Mutating a nanobody against a cupin domain-containing protein

The target was a cupin domain-containing protein from Gammaproteobacteria.

Target sequence: MLVLKEEVKNTELAAFGSVANLGANVLEGDPQASGAVLVGEDGEPQQLGVFACTQGVFQVDHTFAEHATLVKGKVTLTDMNTGDSKTFGPGDAWYIAKGENLKWNIQSDEMVKHYLAIF

Starting nanobody, numbered sequentially along the chain: EVQLVESGGRLVRTGGSLRLSCAASGFPVSNFFTGWFRQAPGKEREVVAAISAFDGRETHASFVKGRFTISRDNAKNTVYLQMNSLKPEDTAVYYCAAVAPILYSYDEENYYWGQGTQVTVSS

Predicted structure:
């Protein structure tokens, strides 16, 4: 059993560099990504981990589904096909379906989430 | 900018040895899934060996069992493939690939790929 809120506090995050290294299209700033995988070996159908990203705006074509809970920061997600937008704070959660095209606006100095990705 | 540059491919005789290098820039290899793939003429690209981003565990395809060894040097940001006991069927273009663990998926289209380096094994 993992207590995900405690895992966020206690887990050292690996740096990934620019969020563009994760396939994002950076629109504003230079958001830097980091994270740690807690459950899920390479090639497994699901992955649970911690993700952090610094301030900026970027667009992602999501190639996997994700449930995530925001632990720190302020993030606005905009559906690029419909224009629908929602702003999230700590304790809020989302589900992103595979195939969604979203704009991510990280409005705080950084955001931190724990997530479950389904490939 | 993520960039992968392979080197070391050449013509070698059956039974020979060869070491391939993959120099990475724009990201630290220790934080990414990295691997070697190959593609022979008329065949699909296939994984040869990989290093997990999660725990650094090395895996090798069964067709290279005991002959090839993947490794990395984090200080040089470089991934290696040591190839021993080479056979003519090992003739292929060898590619280095990388992907961040959070983007890891079954689709190789999400990987960053080098240009490839040709290995040719003669009888």
């Amino acid at each position: 059993m993992l207590v995900l809120k405690e895992e966020v506090k206690n887990t050292e995050l690996a740096a990934f560099g620019s969020v563009a290294n994760l396939g994002a299209n950076v629109l504003e700033g230079d958001p830097q990504a980091s994270g740690a995988v807690l459950v899920g070996e390479d090639g497994e159908p699901q992955q649970l981990g911690v993700f952090a990203c610094t301030q900026g705006v970027f667009q992602v074509d999501h190639t996997f589904a994700e449930h995530a809970t925001l632990v720190k920061g302020k993030v606005t997600l905009t559906d690029m096909n419909t224009g629908d937008s929602k702003t999230f704070g700590p304790g809020d959660a989302w589900y992103i379906a595979k195939g969604e095209n979203l704009k991510w606006n990280i409005q705080s100095d950084e955001m931190v989430k724990h997530y479950l990705a389904i490939f | 900018e993520v960039q992968l540059v392979e080197s070391g491919g050449r013509l070698v005789r059956t039974g020979g040895s060869l070491r391939l290098s993959c120099a990475a820039s724009g990201f630290p290899v220790s934080n990414f899934f990295t691997g070697w793939f190959r593609q022979a003429p008329g065949k699909e690209r296939e994984v040869v060996a990989a290093i997990s981003a999660f725990d650094g565990r090395e895996t090798h395809a069964s067709f290279v069992k005991g002959r090839f060894t993947i490794s990395r040097d984090n200080a040089k940001n470089t991934v290696y493939l040591q190839m021993n006991s080479l056979k003519p069927e090992d003739t292929a273009v060898y590619y280095c690939a990388a992907v961040a663990p959070i983007l890891y998926s079954y689709d190789e289209e999400n990987y960053y790929w080098g240009q490839g380096t040709q290995v040719t094994v003669s009888s």

All structures and effects on binding were predicted from computer models rather than measured.

1. The variant carrying F54K, P101Q, L103N and Y106S was predicted to bind less readily than the starting design, which remained the parent. In the parent, binder F54 in CDR2 lay against target V37, while P101, L103 and Y106 in CDR3 met target F16, L22/F64 and G43, respectively. The variant could not be placed reliably. Swapping largely nonpolar side chains for polar ones may have cost packing, but no single mutation could be blamed.

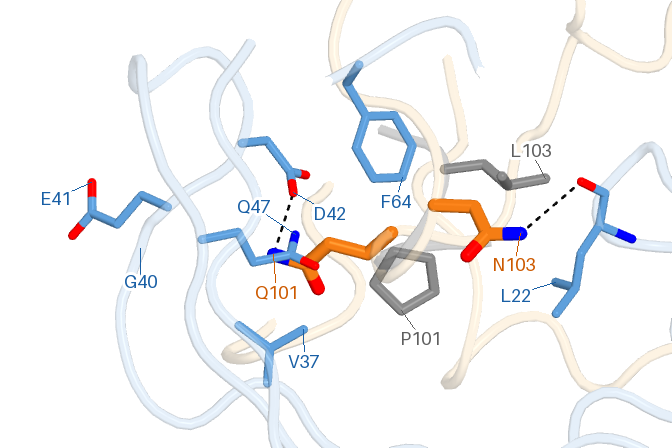
P101Q and L103N are shown near target L22, Q47 and F64, with old side chains gray, new ones orange and target residues blue. Only one of the repeated predictions is pictured each time, with dashes for its possible hydrogen bonds; some don't hold up in repeat predictions, and the text doesn't count them.

2. When F32Q, P101H, L103F and Y104T were introduced, predicted binding declined, and the parent was kept. Binder F32 in CDR1 and P101 had both rested on target F16, and binder Y104 on target D42 and G43. No dependable pose emerged, so a disturbed fit around target F16 was only a possible explanation.

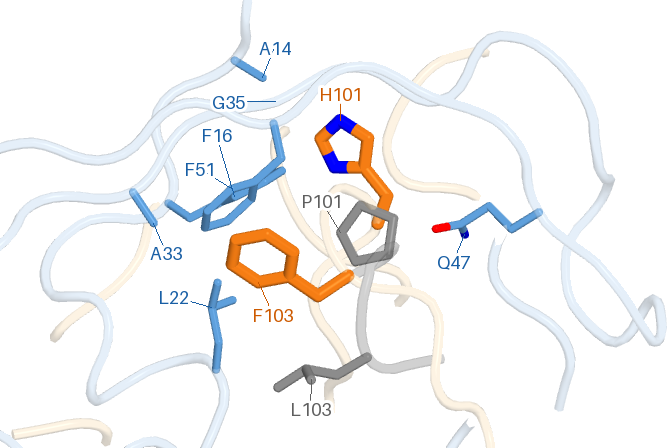
L103F and P101H are shown near target F16, L22 and F51, with the variant overlaid on the parent's pose.

3. With N31M and Y104N, the binder was expected to bind less tightly, and neither mutation was retained. Binder N31 had touched target A14 and F16 and hydrogen-bonded to the A15 backbone. Methionine lacks the amide for that bond, but the variant's placement was uncertain and the two effects could not be separated.

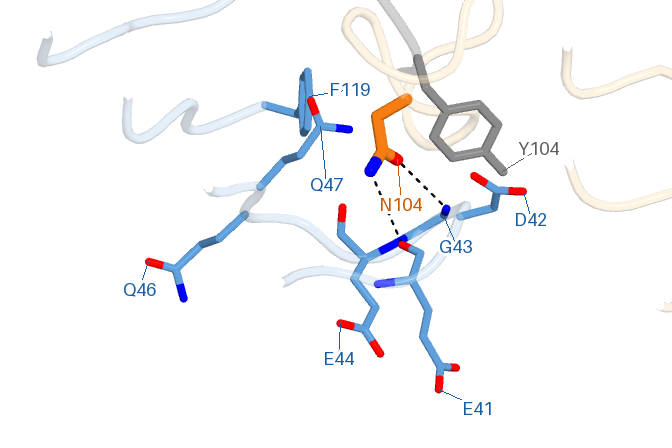
Y104N is shown with target D42, G43 and F119.

4. F32I with Y106W appeared detrimental to predicted binding, leaving the parent in place. The mutations removed an aromatic partner of target F16 and replaced the tyrosine that hydrogen-bonded to the target G43 backbone. Either could have mattered, and the model offered no trustworthy new contacts.

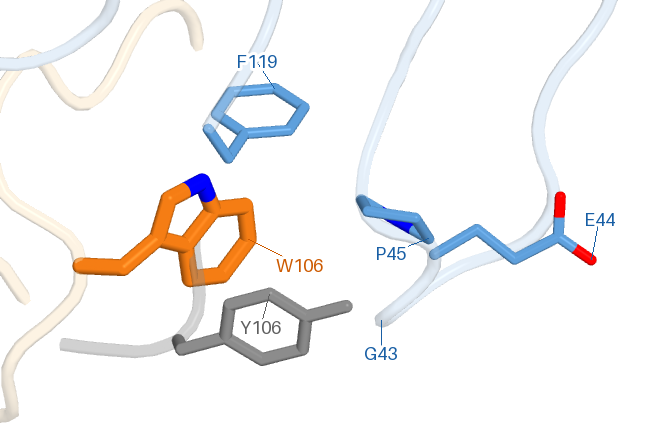
Y106W is shown near target G43, E44 and P45, with the variant overlaid on the parent's pose.

5. The G26Y, F54M, P101H and N110H variant was assessed next, and its predicted binding was weaker than the parent's. The backbones of binder G26 and P101 had hydrogen-bonded to target N21 and Q47, respectively, while binder N110 only grazed target T63. Replacing glycine and proline can reshape loops, though no reliable pose was available to show this. The variant was dropped.

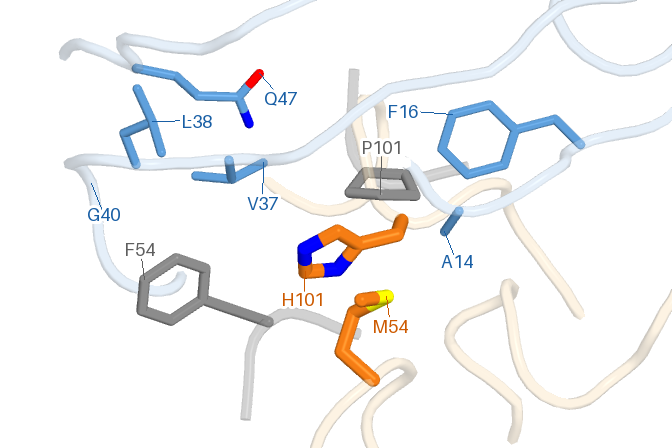
P101H and F54M are shown with target F16, V37 and Q47.

6. Following Y104F and Y112I, the binder was predicted to bind more strongly, and this variant became the parent. The pose shifted. Binder residue 104 left target D42 and G43 for a hydrophobic pocket lined by target V19, L22, A24, F51, F58, V60 and W104, and formed a backbone-to-backbone hydrogen bond with L22. Losing the hydroxyl plausibly made the ring easier to bury, although F104 was not tested alone. Binder Y112 had hydrogen-bonded to the backbone of target A20 and N21, whereas I112 made no lasting contact. Binder G26 also lost its bond to target N21, and binder I102 traded target L22 and F51 for G35, A36 and V37.

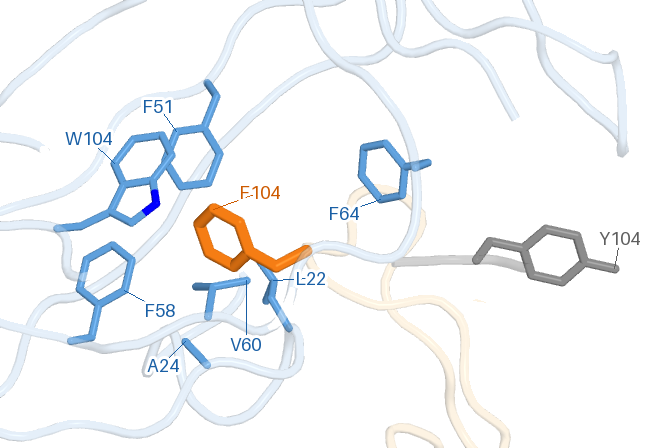
Y104F is shown among target L22, F51, F58 and W104, with the old binder overlaid on the new pose.

7. The variant carrying A100Q and Y106L was predicted to bind far less readily and was set aside. In the new parent, binder A100 sat against target L22, and binder Y106 lay on target F64 and F119, its backbone bonded to T63. A larger polar residue beside L22 or the loss of aromatic packing could have hurt, but the variant had no credible pose.

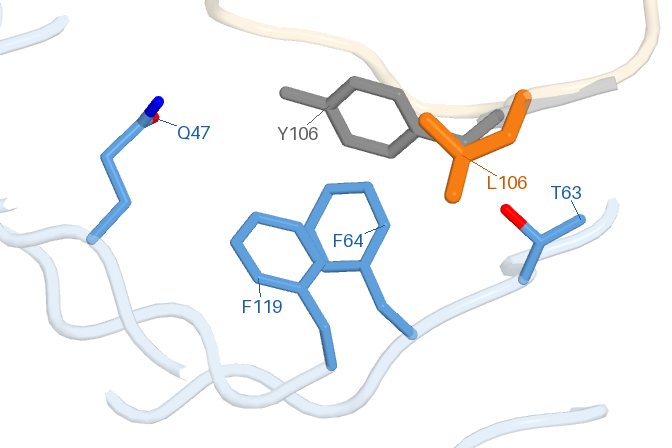
Y106L is shown with target T63, F64 and F119.

8. When N31F, P101Y, Y106W and N110T were introduced, predicted binding fell sharply, so the parent stood. Binder N31 and P101 had both contacted target F16, and binder N110 had met target G23. Bulky rings at 31 and 101 may have crowded F16, and phenylalanine could not supply the side-chain bond to target A15. The new contacts remained unresolved.

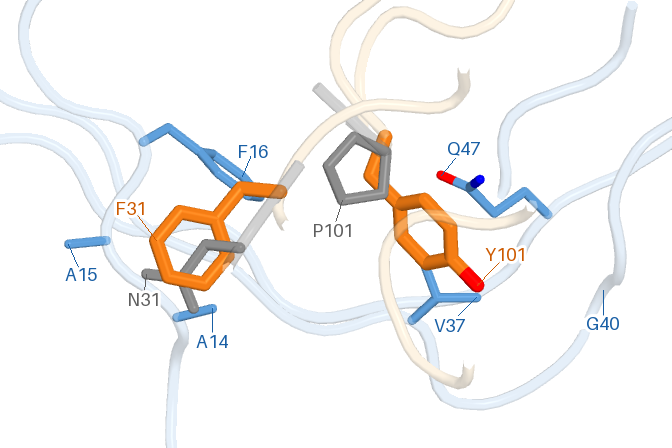
N31F and P101Y are shown with target A15, F16 and Q47.

9. With F33P, F104Y, Y106F and D107T, the binder was expected to bind less tightly, and the parent was retained. In a shifted pose, binder Y104 touched target L22, G23 and V60 but not the pocket's aromatic residues, consistent with a hydroxyl being harder to bury. Binder F106 merely brushed target T63, T107 made no stable contact, and N31 left target A14, A15 and F16 for the E12 backbone. New packing of binder P33 on target V37, G40 and E41 apparently did not compensate.

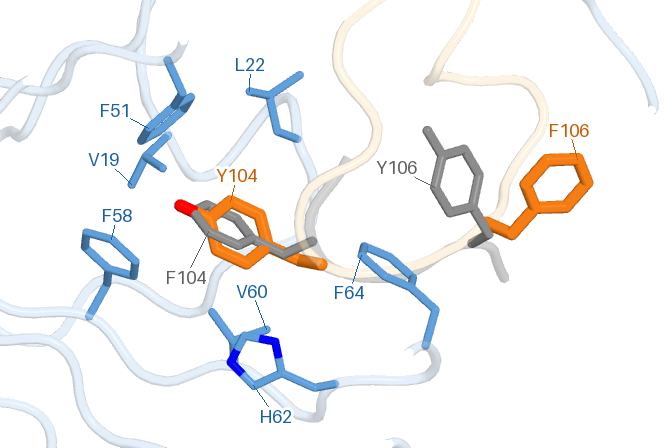
F104Y and Y106F are shown with target L22, F51, V60 and F64.

10. P101I with S105G appeared highly detrimental to modelled binding and was not carried forward. Binder P101 had met target F16 and Q47, while S105 only skimmed the target around L22 and T63. Removing a proline and adding a glycine could both loosen CDR3, an inference made without a dependable structure.

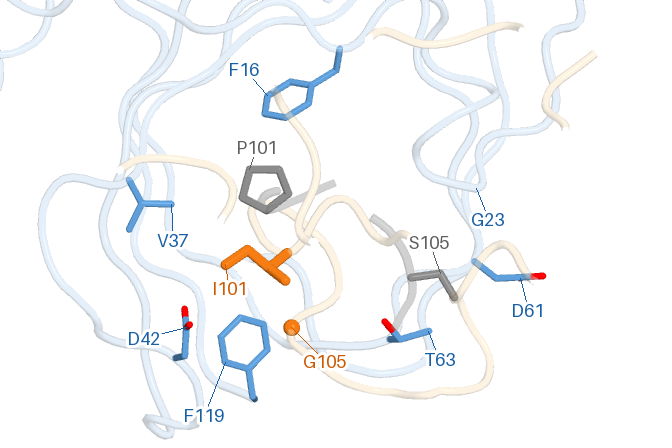
P101I and S105G are shown with target F16, G23 and T63.

11. For the P28T, F54G, I102F and N110H variant, computed binding was weaker than that of the parent, which was kept. Binder G54 lost the packing that phenylalanine had made on target V37 and E41. Binder F102 kept target F16 and G35 but exchanged A36, V37 and Y115 for L22 and F51. Binder H110 still met target G23, and T28 had no persistent partner. Uncovering target V37 may have contributed to the decline.

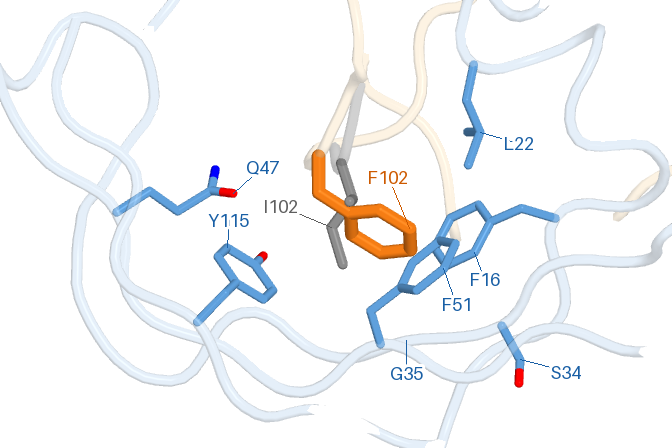
I102F is shown with target F16, L22, F51 and Y115.

12. Following G26A, F27Y, F104Y and N110L, the binder was predicted to bind much more weakly, and the variant was discarded. Binder G26 and F27 had no regular contacts in the parent, whereas F104 filled the hydrophobic pocket. The added hydroxyl at 104 was again a suspect, but it was not isolated and the pose was uncertain.

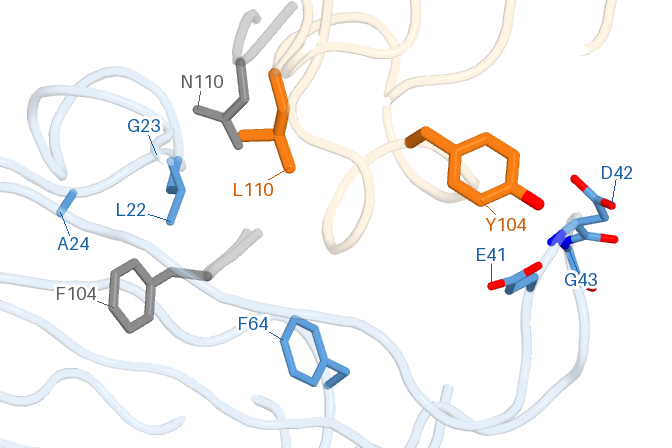
F104Y and N110L are shown near target L22, G23 and A24, with the variant overlaid on the parent's pose.

13. The variant carrying N31V and F32L was predicted to bind far less readily, leaving the parent unchanged. It could not be positioned with confidence. Both mutations lay in CDR1, suggesting that aliphatic side chains could not replace the amide bonded to target A15, the ring against target F16, or both.

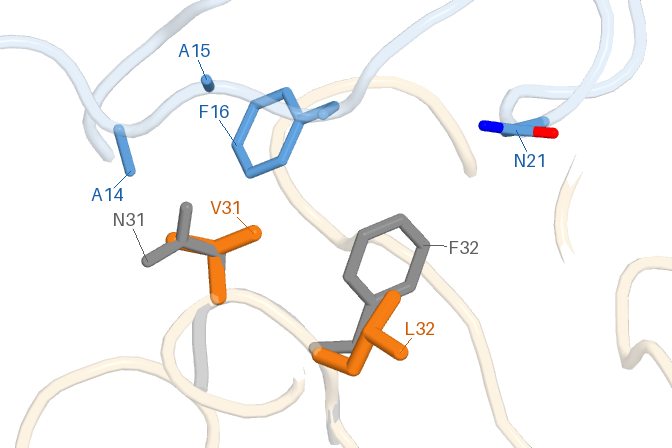
N31V and F32L are shown near target A14, A15 and F16, with the variant overlaid on the parent's pose.

14. When R57K and F104N were introduced, predicted binding improved, and the variant became the parent. The pose shifted again, with binder N104 outside the hydrophobic pocket and against target F119. Binder F54 moved from target V37 and E41 to A14, binder A100 moved from target L22 to F16, and binder V2 reached target N21. Neither arginine nor lysine at 57 held a contact. The contacts did not clearly explain a gain after vacating the pocket, though they suggested that this pose did not need a ring at 104.

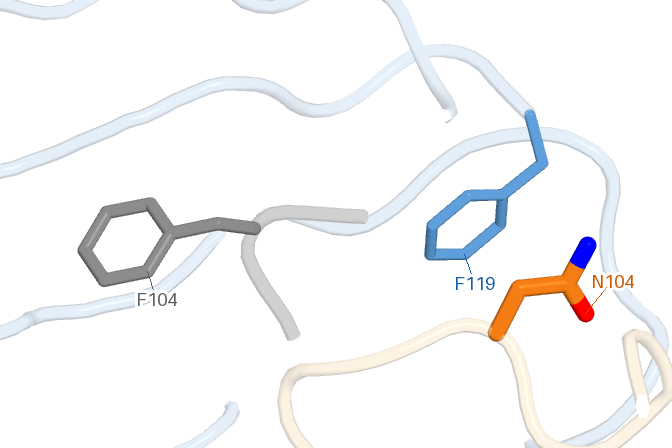
F104N is shown beside target F119, with the old binder overlaid on the new pose.

15. With N31Q and F32I, the binder was expected to bind much less tightly, and both mutations were dropped. In the parent, binder N31 still bonded to the target A15 backbone, and F32 lay against target F16 and N21. Glutamine kept the amide but lengthened its reach, while isoleucine removed the ring. Exact geometry probably mattered here, although no reliable pose confirmed it.

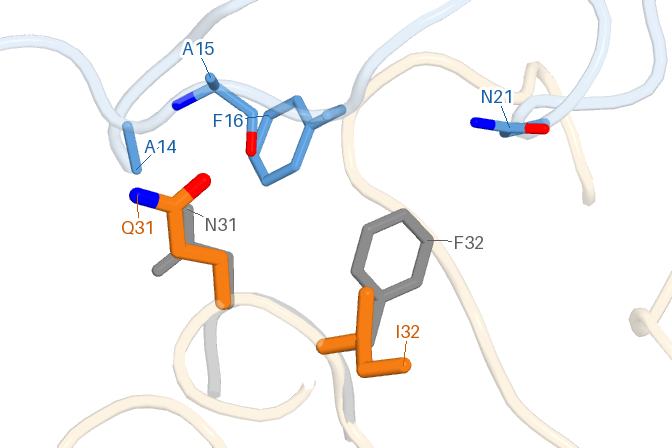
N31Q and F32I are shown near target A15, F16 and N21, with the variant overlaid on the parent's pose.

16. P28T, F33V, Y106R and E109G together appeared beneficial to predicted binding and were carried forward in the new parent. Binder R106 kept tyrosine's packing on target G43 and added a hydrogen bond to its backbone. Binder V33 only grazed target D42, T28 and G109 lost marginal contacts, and V2 left target N21. Adding arginine and removing glutamate may have suited the acidic target stretch of E41, D42 and E44, but no mutation could be credited alone.

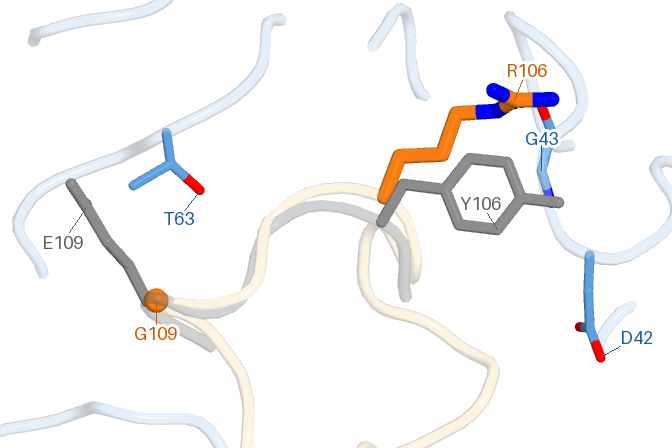
Y106R and E109G are shown with target D42, G43 and T63.

17. The L103I and N104V variant had far weaker predicted binding than the parent and was not kept. Binder I103 retained target F64 but lost L22. In a shifted pose, binder V104 left target F119 for L22 and V60, forming a backbone hydrogen bond with L22. Binder I102 lost target F51, and R106 lost its hold on target G43. The nonpolar valine may have drawn the loop toward the pocket without filling it as phenylalanine had.

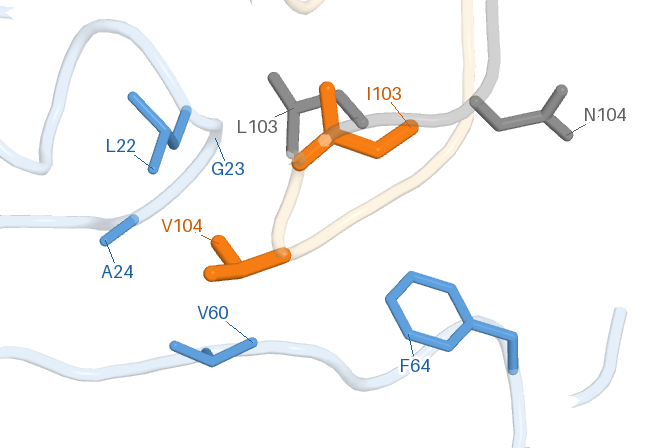
N104V and L103I are shown near target L22, V60 and F64, with the old binder overlaid on the new pose.

The best design was variant 16, which differed from the start by P28T, F33V, R57K, Y104N, Y106R, E109G and Y112I. It was predicted to bind far better than the starting nanobody, and its interface was modelled with moderate confidence.

Final sequence: EVQLVESGGRLVRTGGSLRLSCAASGFTVSNFVTGWFRQAPGKEREVVAAISAFDGKETHASFVKGRFTISRDNAKNTVYLQMNSLKPEDTAVYYCAAVAPILNSRDEGNYIWGQGTQVTVSS

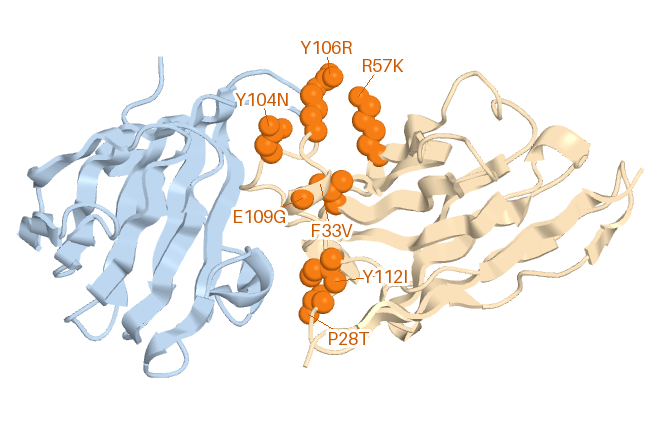
The final complex is shown with the target pale blue, the binder pale orange and side chains that differ from the start as orange spheres.

The predictions favored a binder that surrounded target F16. Binder N31 supplied a short amide for the target A15 backbone, F32 an aromatic ring, and A100 and P101 compact packing, with the P101 backbone bonded to target Q47. Aliphatic binder I102 and L103 covered target L22, F51 and F64, while binder F54 lay on target A14. The preference at 104 depended on the pose, with phenylalanine in the hydrophobic pocket or, in the best design, asparagine against target F119. In that design, the hydrogen-bond donors S105 and R106 engaged the backbone of target G43 amid acidic residues. The predictions argued against replacing binder N31, F32, F54, P101 or L103. Every variant that did so fared worse, although each carried more than one mutation.